# Antibody design against a TusA-related sulfurtransferase

The target was a TusA-related sulfurtransferase from Clostridium gasigenes: MILIDGRGLSCPQPVVLTKKGLVEDKKGIDILVDCNTAKQNIIRYCEGVGYKVTIESKDEDILLKIRK

The starting antibody Fv, numbered sequentially along each chain, was: VH: QVQLVESGGGLVQPGGSLRLSCAASGFTFSNYGMSWVRQAPGKGLEWVSAIRYNGRTTYYADSVKGRFTISRDNSKNTLYLQMNSLRAEDTAVYYCARQGGGYEYAFGSDVWGQGTLVTVSS VL: QSALTQPASVSGSPGQSITISCTGTSSDFGSPSTVSWYQQHPGKAPKLMIYGVSKRPSGVSNRFSGSKSGNTASLTISGLQAGDEADYYCSSYNFRRDRTVFGTGTKVEIK

Predicted starting complex, target first:
């Protein structure tokens, strides 16, 4: 799985990176974000297009594991 | 044009202290995580420490934890490494490196300085 | 903090392909993780050659390719040239370990 760093980015860049990563690997990606807005927007997008998202948090980082 | 320049290396006795600086230019420093990587003479690369773009979270190799402190001043475009309780095994060239910016080079170090030599000897 | 294991040296003739292995544990290479490769000529700082397991930075020749299977990452250099003679290091970052680990380094020699 590709690991993408989306931390420190303003909206809508974390969702844009997610879309680009899923074009490159349709089975799924991992992406790091550091705010709840980015997390929620990515989850909503991914679930809307048929992906499941699981979450791991550590410190200020939120890891989104995006899988078909 | 993108450049990192380390300074502050030198000869120091065991138990001593030294502060390294790394001056950044040609890019928006506050957008990037930074790291220190060292290389003992004739040896390989060893990761030492890293710091988030915002300075809020820091990471250390076990070999330096409690002795070294990484910090940054984003208003001065400068990365620091405070090295205390120095030991002979800390002798190395110390590189500062830019963590690859969010989108393309995630977790790769895409810009490196020239290195500064730290020698810990009696 | 254990270094990733690389062969001490690999040699090849001009025009040939070689592969450098980089072996770690599941703590190094299990998801979520990523792999990078660096080239270092004598007296110079390292240069990033591969990131994200298999991606090339702008300006890096497509003769360099990366892959990973299980707990082993590989760098392949095709069409060997004199300028490829250098030390090569792999590295891994794993989110759960909060750290980067470098490999032991491989000297590439052109005969």
């Amino acid at each position: 799985m590709i690991l993408i760093d989306g931390r420190g980015l303003s909206c809508p860049q974390p969702v844009v990176l997610t879309k680009k990563g899923l074009v490159e690997d349709k089975k799924g990606i991992d992406i790091l974000v550091d705010c709840n807005t980015a997390k929620q927007n990515i989850i909503r997008y991914c679930e809307g297009v048929g992906y499941k998202v699981t979450i791991e948090s550590k410190d200020e980082d939120i890891l989104l594991k995006i899988r078909k | 044009q993108v450049q990192l320049v380390e300074s502050g290396g030198g000869l120091v006795q065991p138990g001593g202290s030294l502060r390294l600086s790394c001056a950044a230019s040609g890019f928006t420093f506050s957008n990037y995580g930074m790291s220190w990587v060292r290389q003992a003479p004739g040896k390989g690369l060893e990761w030492v420490s890293a710091i988030r773009y915002n300075g809020r979270t820091t990471y250390y190799a076990d070999s330096v934890k409690g002795r070294f402190t990484i910090s940054r001043d984003n208003s001065k475009n400068t990365l620091y490494l405070q090295m205390n309780s120095l030991r002979a095994e800390d002798t190395a060239v110390y590189y500062c490196a830019r963590q690859g910016g969010g989108y393309e080079y995630a977790f790769g170090s895409d810009v490196w300085g020239q290195g500064t030599l730290v020698t810990v000897s009696s | 903090q254990s270094a990733l294991t690389q062969p001490a040296s690999v040699s090849g003739s001009p025009g040939q392909s070689i592969t450098i292995s980089c072996t770690g544990t599941s703590s190094d290479f299990g998801s979520p993780s990523t792999v990078s490769w660096y080239q270092q000529h004598p007296g110079k700082a390292p240069k990033l050659m591969i990131y994200g397991v298999s991606k090339r930075p702008s300006g890096v020749s497509n003769r360099f390719s990366g892959s990973k299977s299980g707990n082993t990452a590989s760098l392949t250099i095709s069409g060997l040239q004199a300028g490829d003679e250098a030390d090569y290091y792999c590295s891994s970052y794993n989110f759960r370990r909060d750290r980067t680990v470098f490999g032991t380094g491989t000297k590439v020699e052109i005969k």

All structures and changes in binding described here were predicted, not measured.

## CDR-H3 and its partner loops

The first variant combined heavy-chain Y103->I and light-chain R96->F. Y103, in CDR-H3, had packed on target L9 and L17, while R96, in CDR-L3, had formed a salt bridge with target E56. Predicted binding was reduced. I103 reached only L17, and F96 lay against E56 without pairing with its charge. Either loss could have mattered.

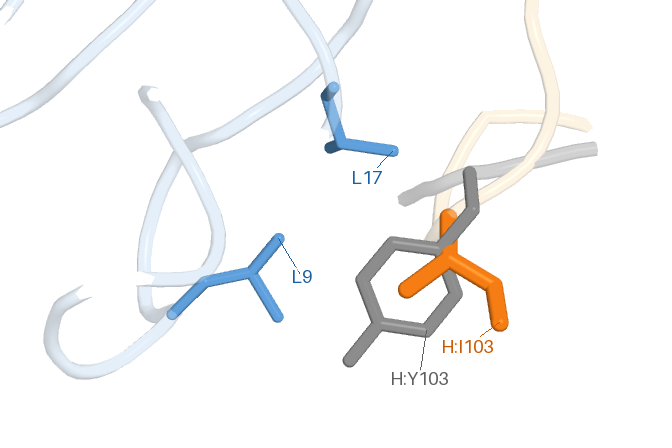
Heavy-chain Y103->I near target L9 and L17, with the old side chain gray, the new one orange and target residues blue. These views use one predicted model apiece and draw its polar contacts as dashes; the text follows the consensus of the predictions, so the two can differ.

Next, heavy-chain Y103->F was paired with heavy-chain Y53->N, replacing a CDR-H2 tyrosine that had touched target G8 and hydrogen-bonded to D34. Predicted binding was essentially unchanged. N53 made little contact, but F103 settled among target I2, I4, K20, G21 and E24, so gains may have offset losses. The starting design remained the template.

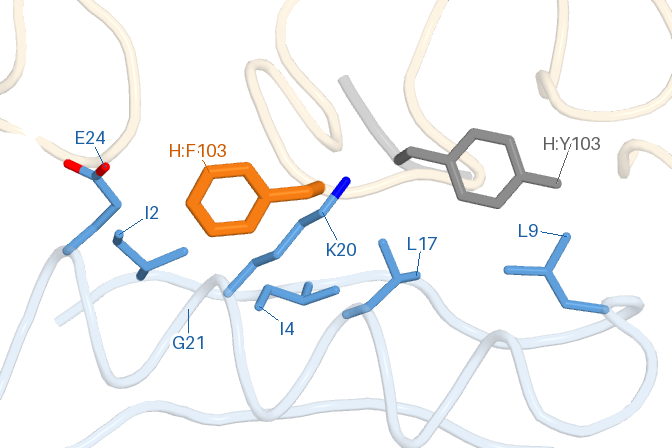
Heavy-chain Y103->F with target I2, I4, L9, L17, K20, G21 and E24.

Heavy-chain G101->S, at a position with no steady target contact, came with light-chain R96->Y, which removed the salt bridge to target E56. Predicted binding improved, and this variant became the template. S101 only brushed target D5, whereas Y96 packed on E56 and hydrogen-bonded to both E56 and K65. Tyrosine plausibly suited this mixed-charge patch because, unlike arginine, it would not repel K65, though neither change was tested alone.

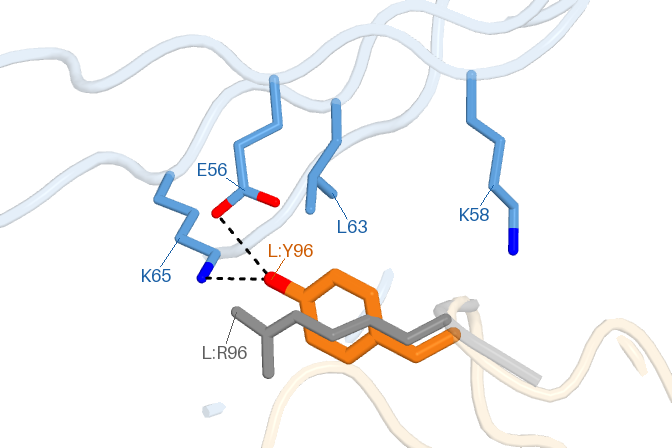
Light-chain R96->Y with target E56, K58, L63 and K65.

## CDR-H2 and the light-chain loops

Heavy-chain Y53->R and light-chain Y96->F replaced two tyrosines, the first contacting target R7, G8 and D34, the second E56 and K65. Predicted binding was greatly reduced. R53 bonded to the backbone of target R7, while neighboring heavy-chain R52 lost its salt bridges to D34 and E60. F96, lacking a hydroxyl, lost its hydrogen bonds. Both sites probably suffered.

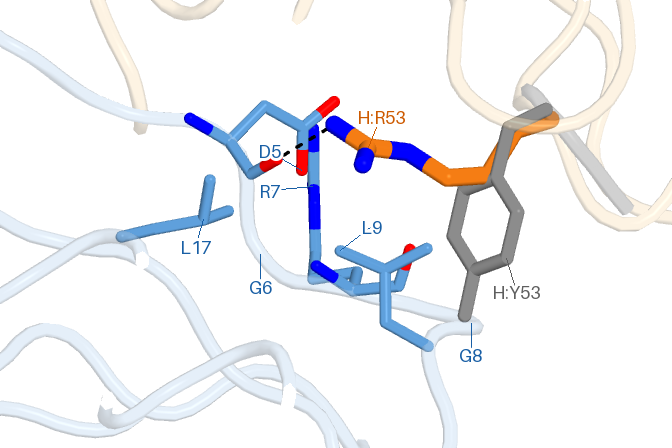
Heavy-chain Y53->R near target R7, G8 and L9, with the old binder laid onto the new pose.

Heavy-chain R56->Y and T57->D altered two residues facing target E60, which R56 had grazed and T57 had hydrogen-bonded. A large reduction in predicted binding followed, and the antibody could not be placed reliably. An aspartate beside the acidic target stretch of D59, E60 and D61 may have been repelled.

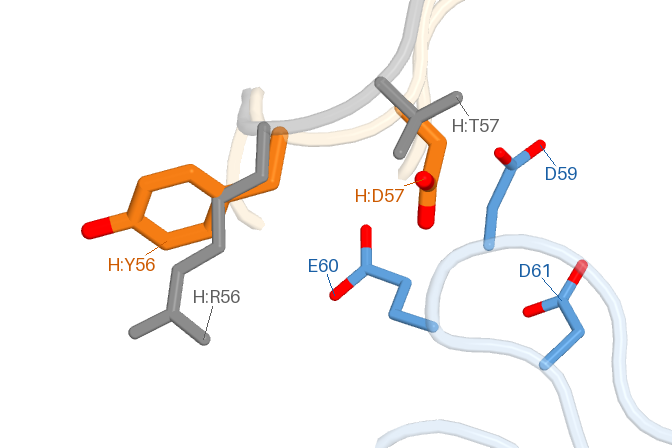
Heavy-chain T57->D and R56->Y near target D59, E60 and D61, with the variant laid onto the earlier design's pose.

In the light chain, S33->Y changed a CDR-L1 residue that skimmed target M1 and L3, and K55->H changed a CDR-L2 residue salt-bridged to target E24. Predicted binding was sharply reduced. Y33 gained no real contact for its added bulk, and H55 packed on target I2 instead of pairing with E24. The contacts did not clearly explain so large a drop.

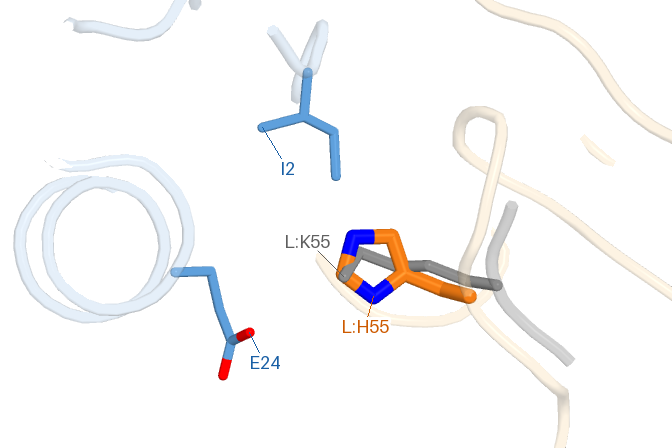
Light-chain K55->H with target I2 and E24.

Heavy-chain R56->K, at the fringe of target E60, accompanied light-chain F95->S. F95 had rested on L32, K58 and L63 in the target's strands. This pair greatly reduced predicted binding. K56 stayed peripheral, while S95 kept a backbone hydrogen bond to K58 but packed only on L32. Serine was probably too small and polar to cover this largely nonpolar surface.

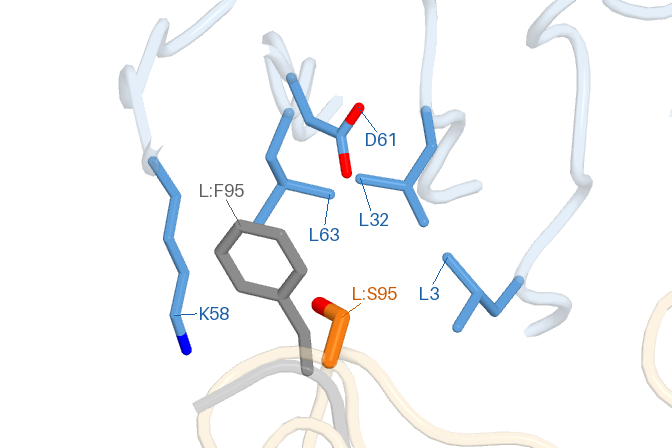
Light-chain F95->S with target L3, L32, K58, D61 and L63.

## The target's strands and the loop around G8

Heavy-chain R56->K appeared again, now with heavy-chain F107->Y, whose original ring had packed on target L3, D5 and L32. Predicted binding was reduced. K56 again hardly touched the target, and Y107 retained only D5. The added hydroxyl may have been unwelcome beside the two leucines.

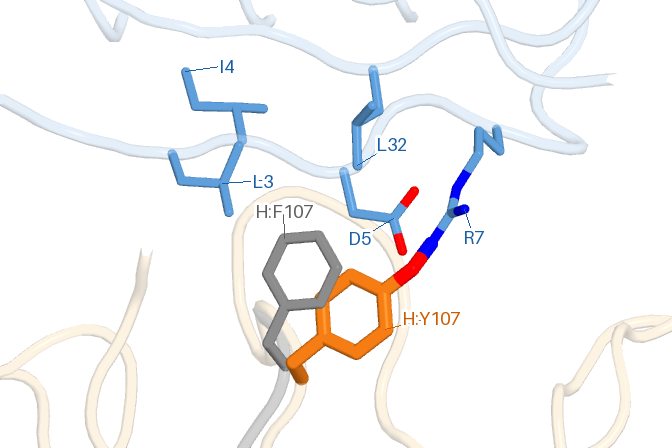
Heavy-chain F107->Y with target L3, D5 and L32.

Another variant joined heavy-chain R56->E, near target E60, to light-chain Y96->F, removing the hydroxyl that bonded to target E56 and K65. Predicted binding was much reduced, and no dependable pose emerged. Repulsion from E60 and the missing hydroxyl were both plausible causes.

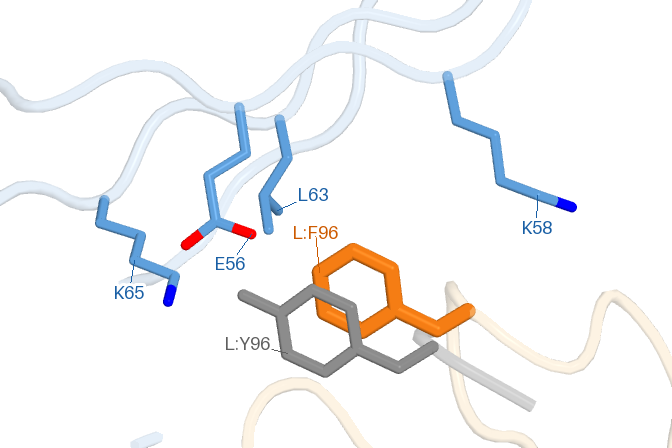
Light-chain Y96->F with target E56, K58, L63 and K65.

Heavy-chain Y53->H and R56->G shrank one side chain that had contacted target R7, G8 and D34 and another that had grazed E60. The result was reduced predicted binding. H53 preserved the G8 contact and the D34 hydrogen bond but no longer packed on R7, and G56 remained marginal. These modest differences offered no clear explanation.

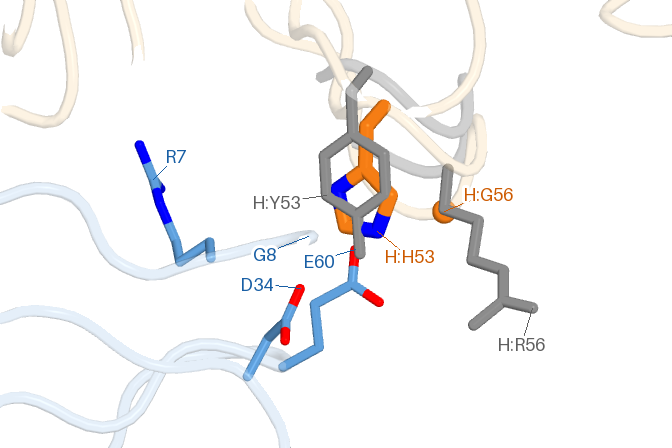
Heavy-chain Y53->H and R56->G with target R7, G8, D34 and E60.

Heavy-chain R56->S and light-chain K55->N removed two positive charges, one loosely near target E60 and one paired with E24. Predicted binding stayed about the same, and the template was kept. S56 hydrogen-bonded to E60, while N55 only brushed target I2. The E24 salt bridge therefore seemed dispensable, or at least replaceable by a contact elsewhere.

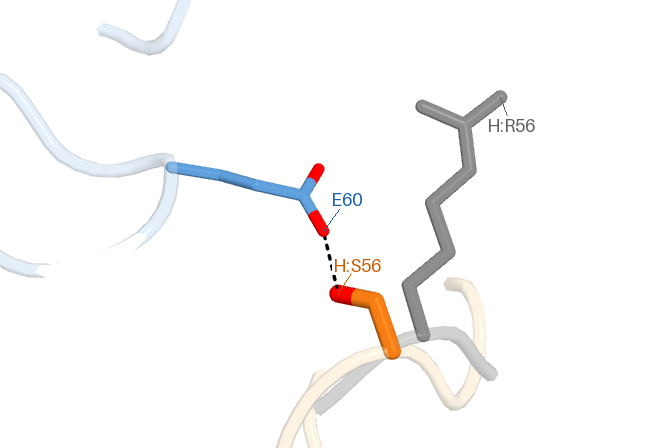
Heavy-chain R56->S beside target E60.

## The heavy-chain CDR-H2 and CDR-H3 loops

Heavy-chain R52->Y replaced an arginine salt-bridged to target D34, E60 and D61. With it came heavy-chain Y103->W, where the template's tyrosine had packed on target I4 and K20 and hydrogen-bonded to E24. Predicted binding was greatly reduced, leaving no trustworthy pose. Tyrosine could not supply the charge that matched the acidic cluster, and tryptophan may have been too bulky.

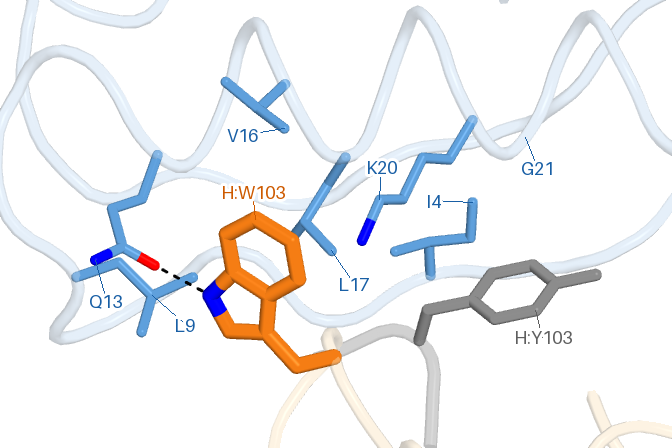
Heavy-chain Y103->W with target I4, L9, L17, K20 and G21.

Heavy-chain Y53->G removed the ring that contacted target R7, G8 and D34, while heavy-chain A106->S added a hydroxyl to a residue barely reaching target L3 and D5. Predicted binding improved greatly, making this the new template.

The pose shifted. S106 packed on target I2 and hydrogen-bonded to the backbone of L3. G53 itself made little contact, but heavy-chain N54 formed a backbone-to-backbone hydrogen bond with target G8, and heavy-chain N31 met Q13. Heavy-chain R52 and N54 let go of E60. Glycine may have let CDR-H2 approach the target loop while serine anchored CDR-H3, although their contributions could not be separated.

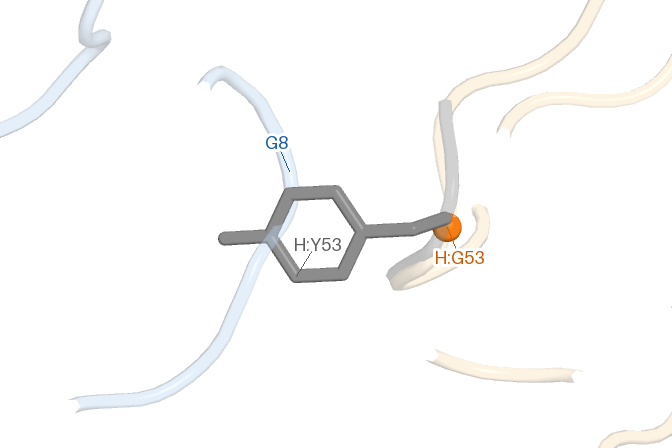
Heavy-chain Y53->G beside target G8, with the old binder laid onto the new pose.

On this template, heavy-chain R52->I and G53->Q replaced the arginine paired with target D34 and D61 and the glycine beside G8. Predicted binding was strongly reduced, with no reliable placement of the antibody. Isoleucine could form no salt bridges, and glutamine may have crowded the newly close loop.

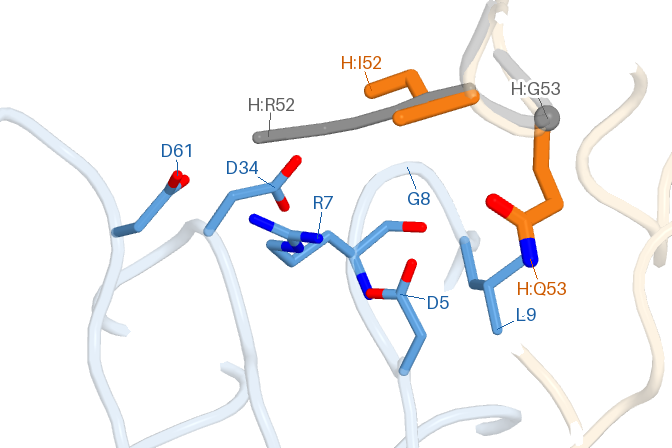
Heavy-chain R52->I and G53->Q near target R7, G8, D34 and D61, with the variant laid onto the earlier design's pose.

Heavy-chain N54->S changed the residue bonded to target G8, and heavy-chain Y103->R replaced a ring now nestled among target I2, G21, E24, D25 and I29. Here too, predicted binding was greatly reduced. The pose moved, with S54 bonding to E60 and R103 packing only on L9. Despite the nearby acids, the site at 103 apparently preferred a ring to a positive charge, though S54 may have shared responsibility.

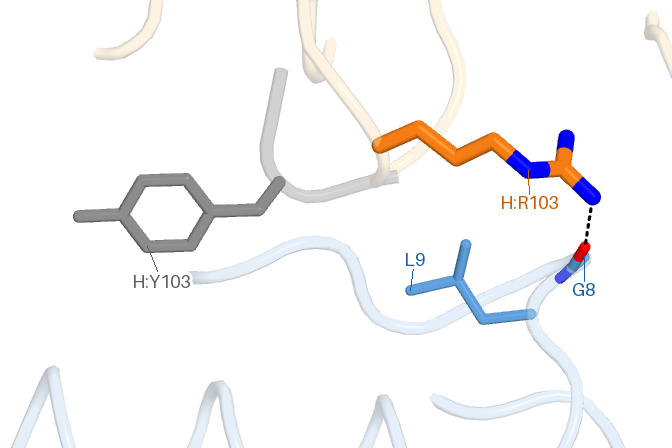
Heavy-chain Y103->R with target G8 and L9, with the old binder laid onto the new pose.

## The whole interface

The best design carried heavy-chain Y53->G, G101->S and A106->S with light-chain R96->Y. Its interface was confidently modelled, and its predicted binding was greatly improved over the start.

Its sequence was: VH: QVQLVESGGGLVQPGGSLRLSCAASGFTFSNYGMSWVRQAPGKGLEWVSAIRGNGRTTYYADSVKGRFTISRDNSKNTLYLQMNSLRAEDTAVYYCARQGSGYEYSFGSDVWGQGTLVTVSS VL: QSALTQPASVSGSPGQSITISCTGTSSDFGSPSTVSWYQQHPGKAPKLMIYGVSKRPSGVSNRFSGSKSGNTASLTISGLQAGDEADYYCSSYNFYRDRTVFGTGTKVEIK

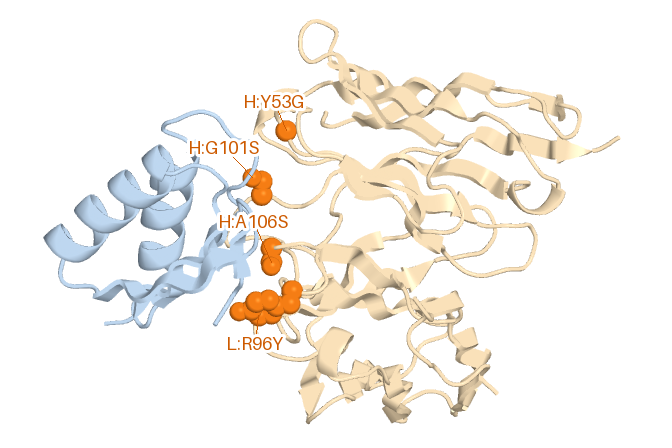
The final complex, with the target pale blue, the binder pale orange and side chains that differ from the start as orange spheres.

Because changes came in pairs, the lessons for single positions are inferences. The predictions favored phenylalanine at heavy-chain 107 and light-chain 95, covering target L3, L32 and L63, and tyrosine or perhaps phenylalanine at heavy-chain 103. They also favored arginine at heavy-chain 52 for target D34 and D61, and tyrosine at light-chain 96 for E56. Glycine at heavy-chain 53 and serine at heavy-chain 106, with N54 retained, suited a pose that bonded to the target's backbone at G8 and L3.

The predictions disfavored acidic residues at heavy-chain 56 and 57, long side chains at heavy-chain 53, and added hydroxyls or lost bulk over the target's leucines. Above all, every variant that gave up heavy-chain R52 or introduced light-chain F96 had reduced predicted binding.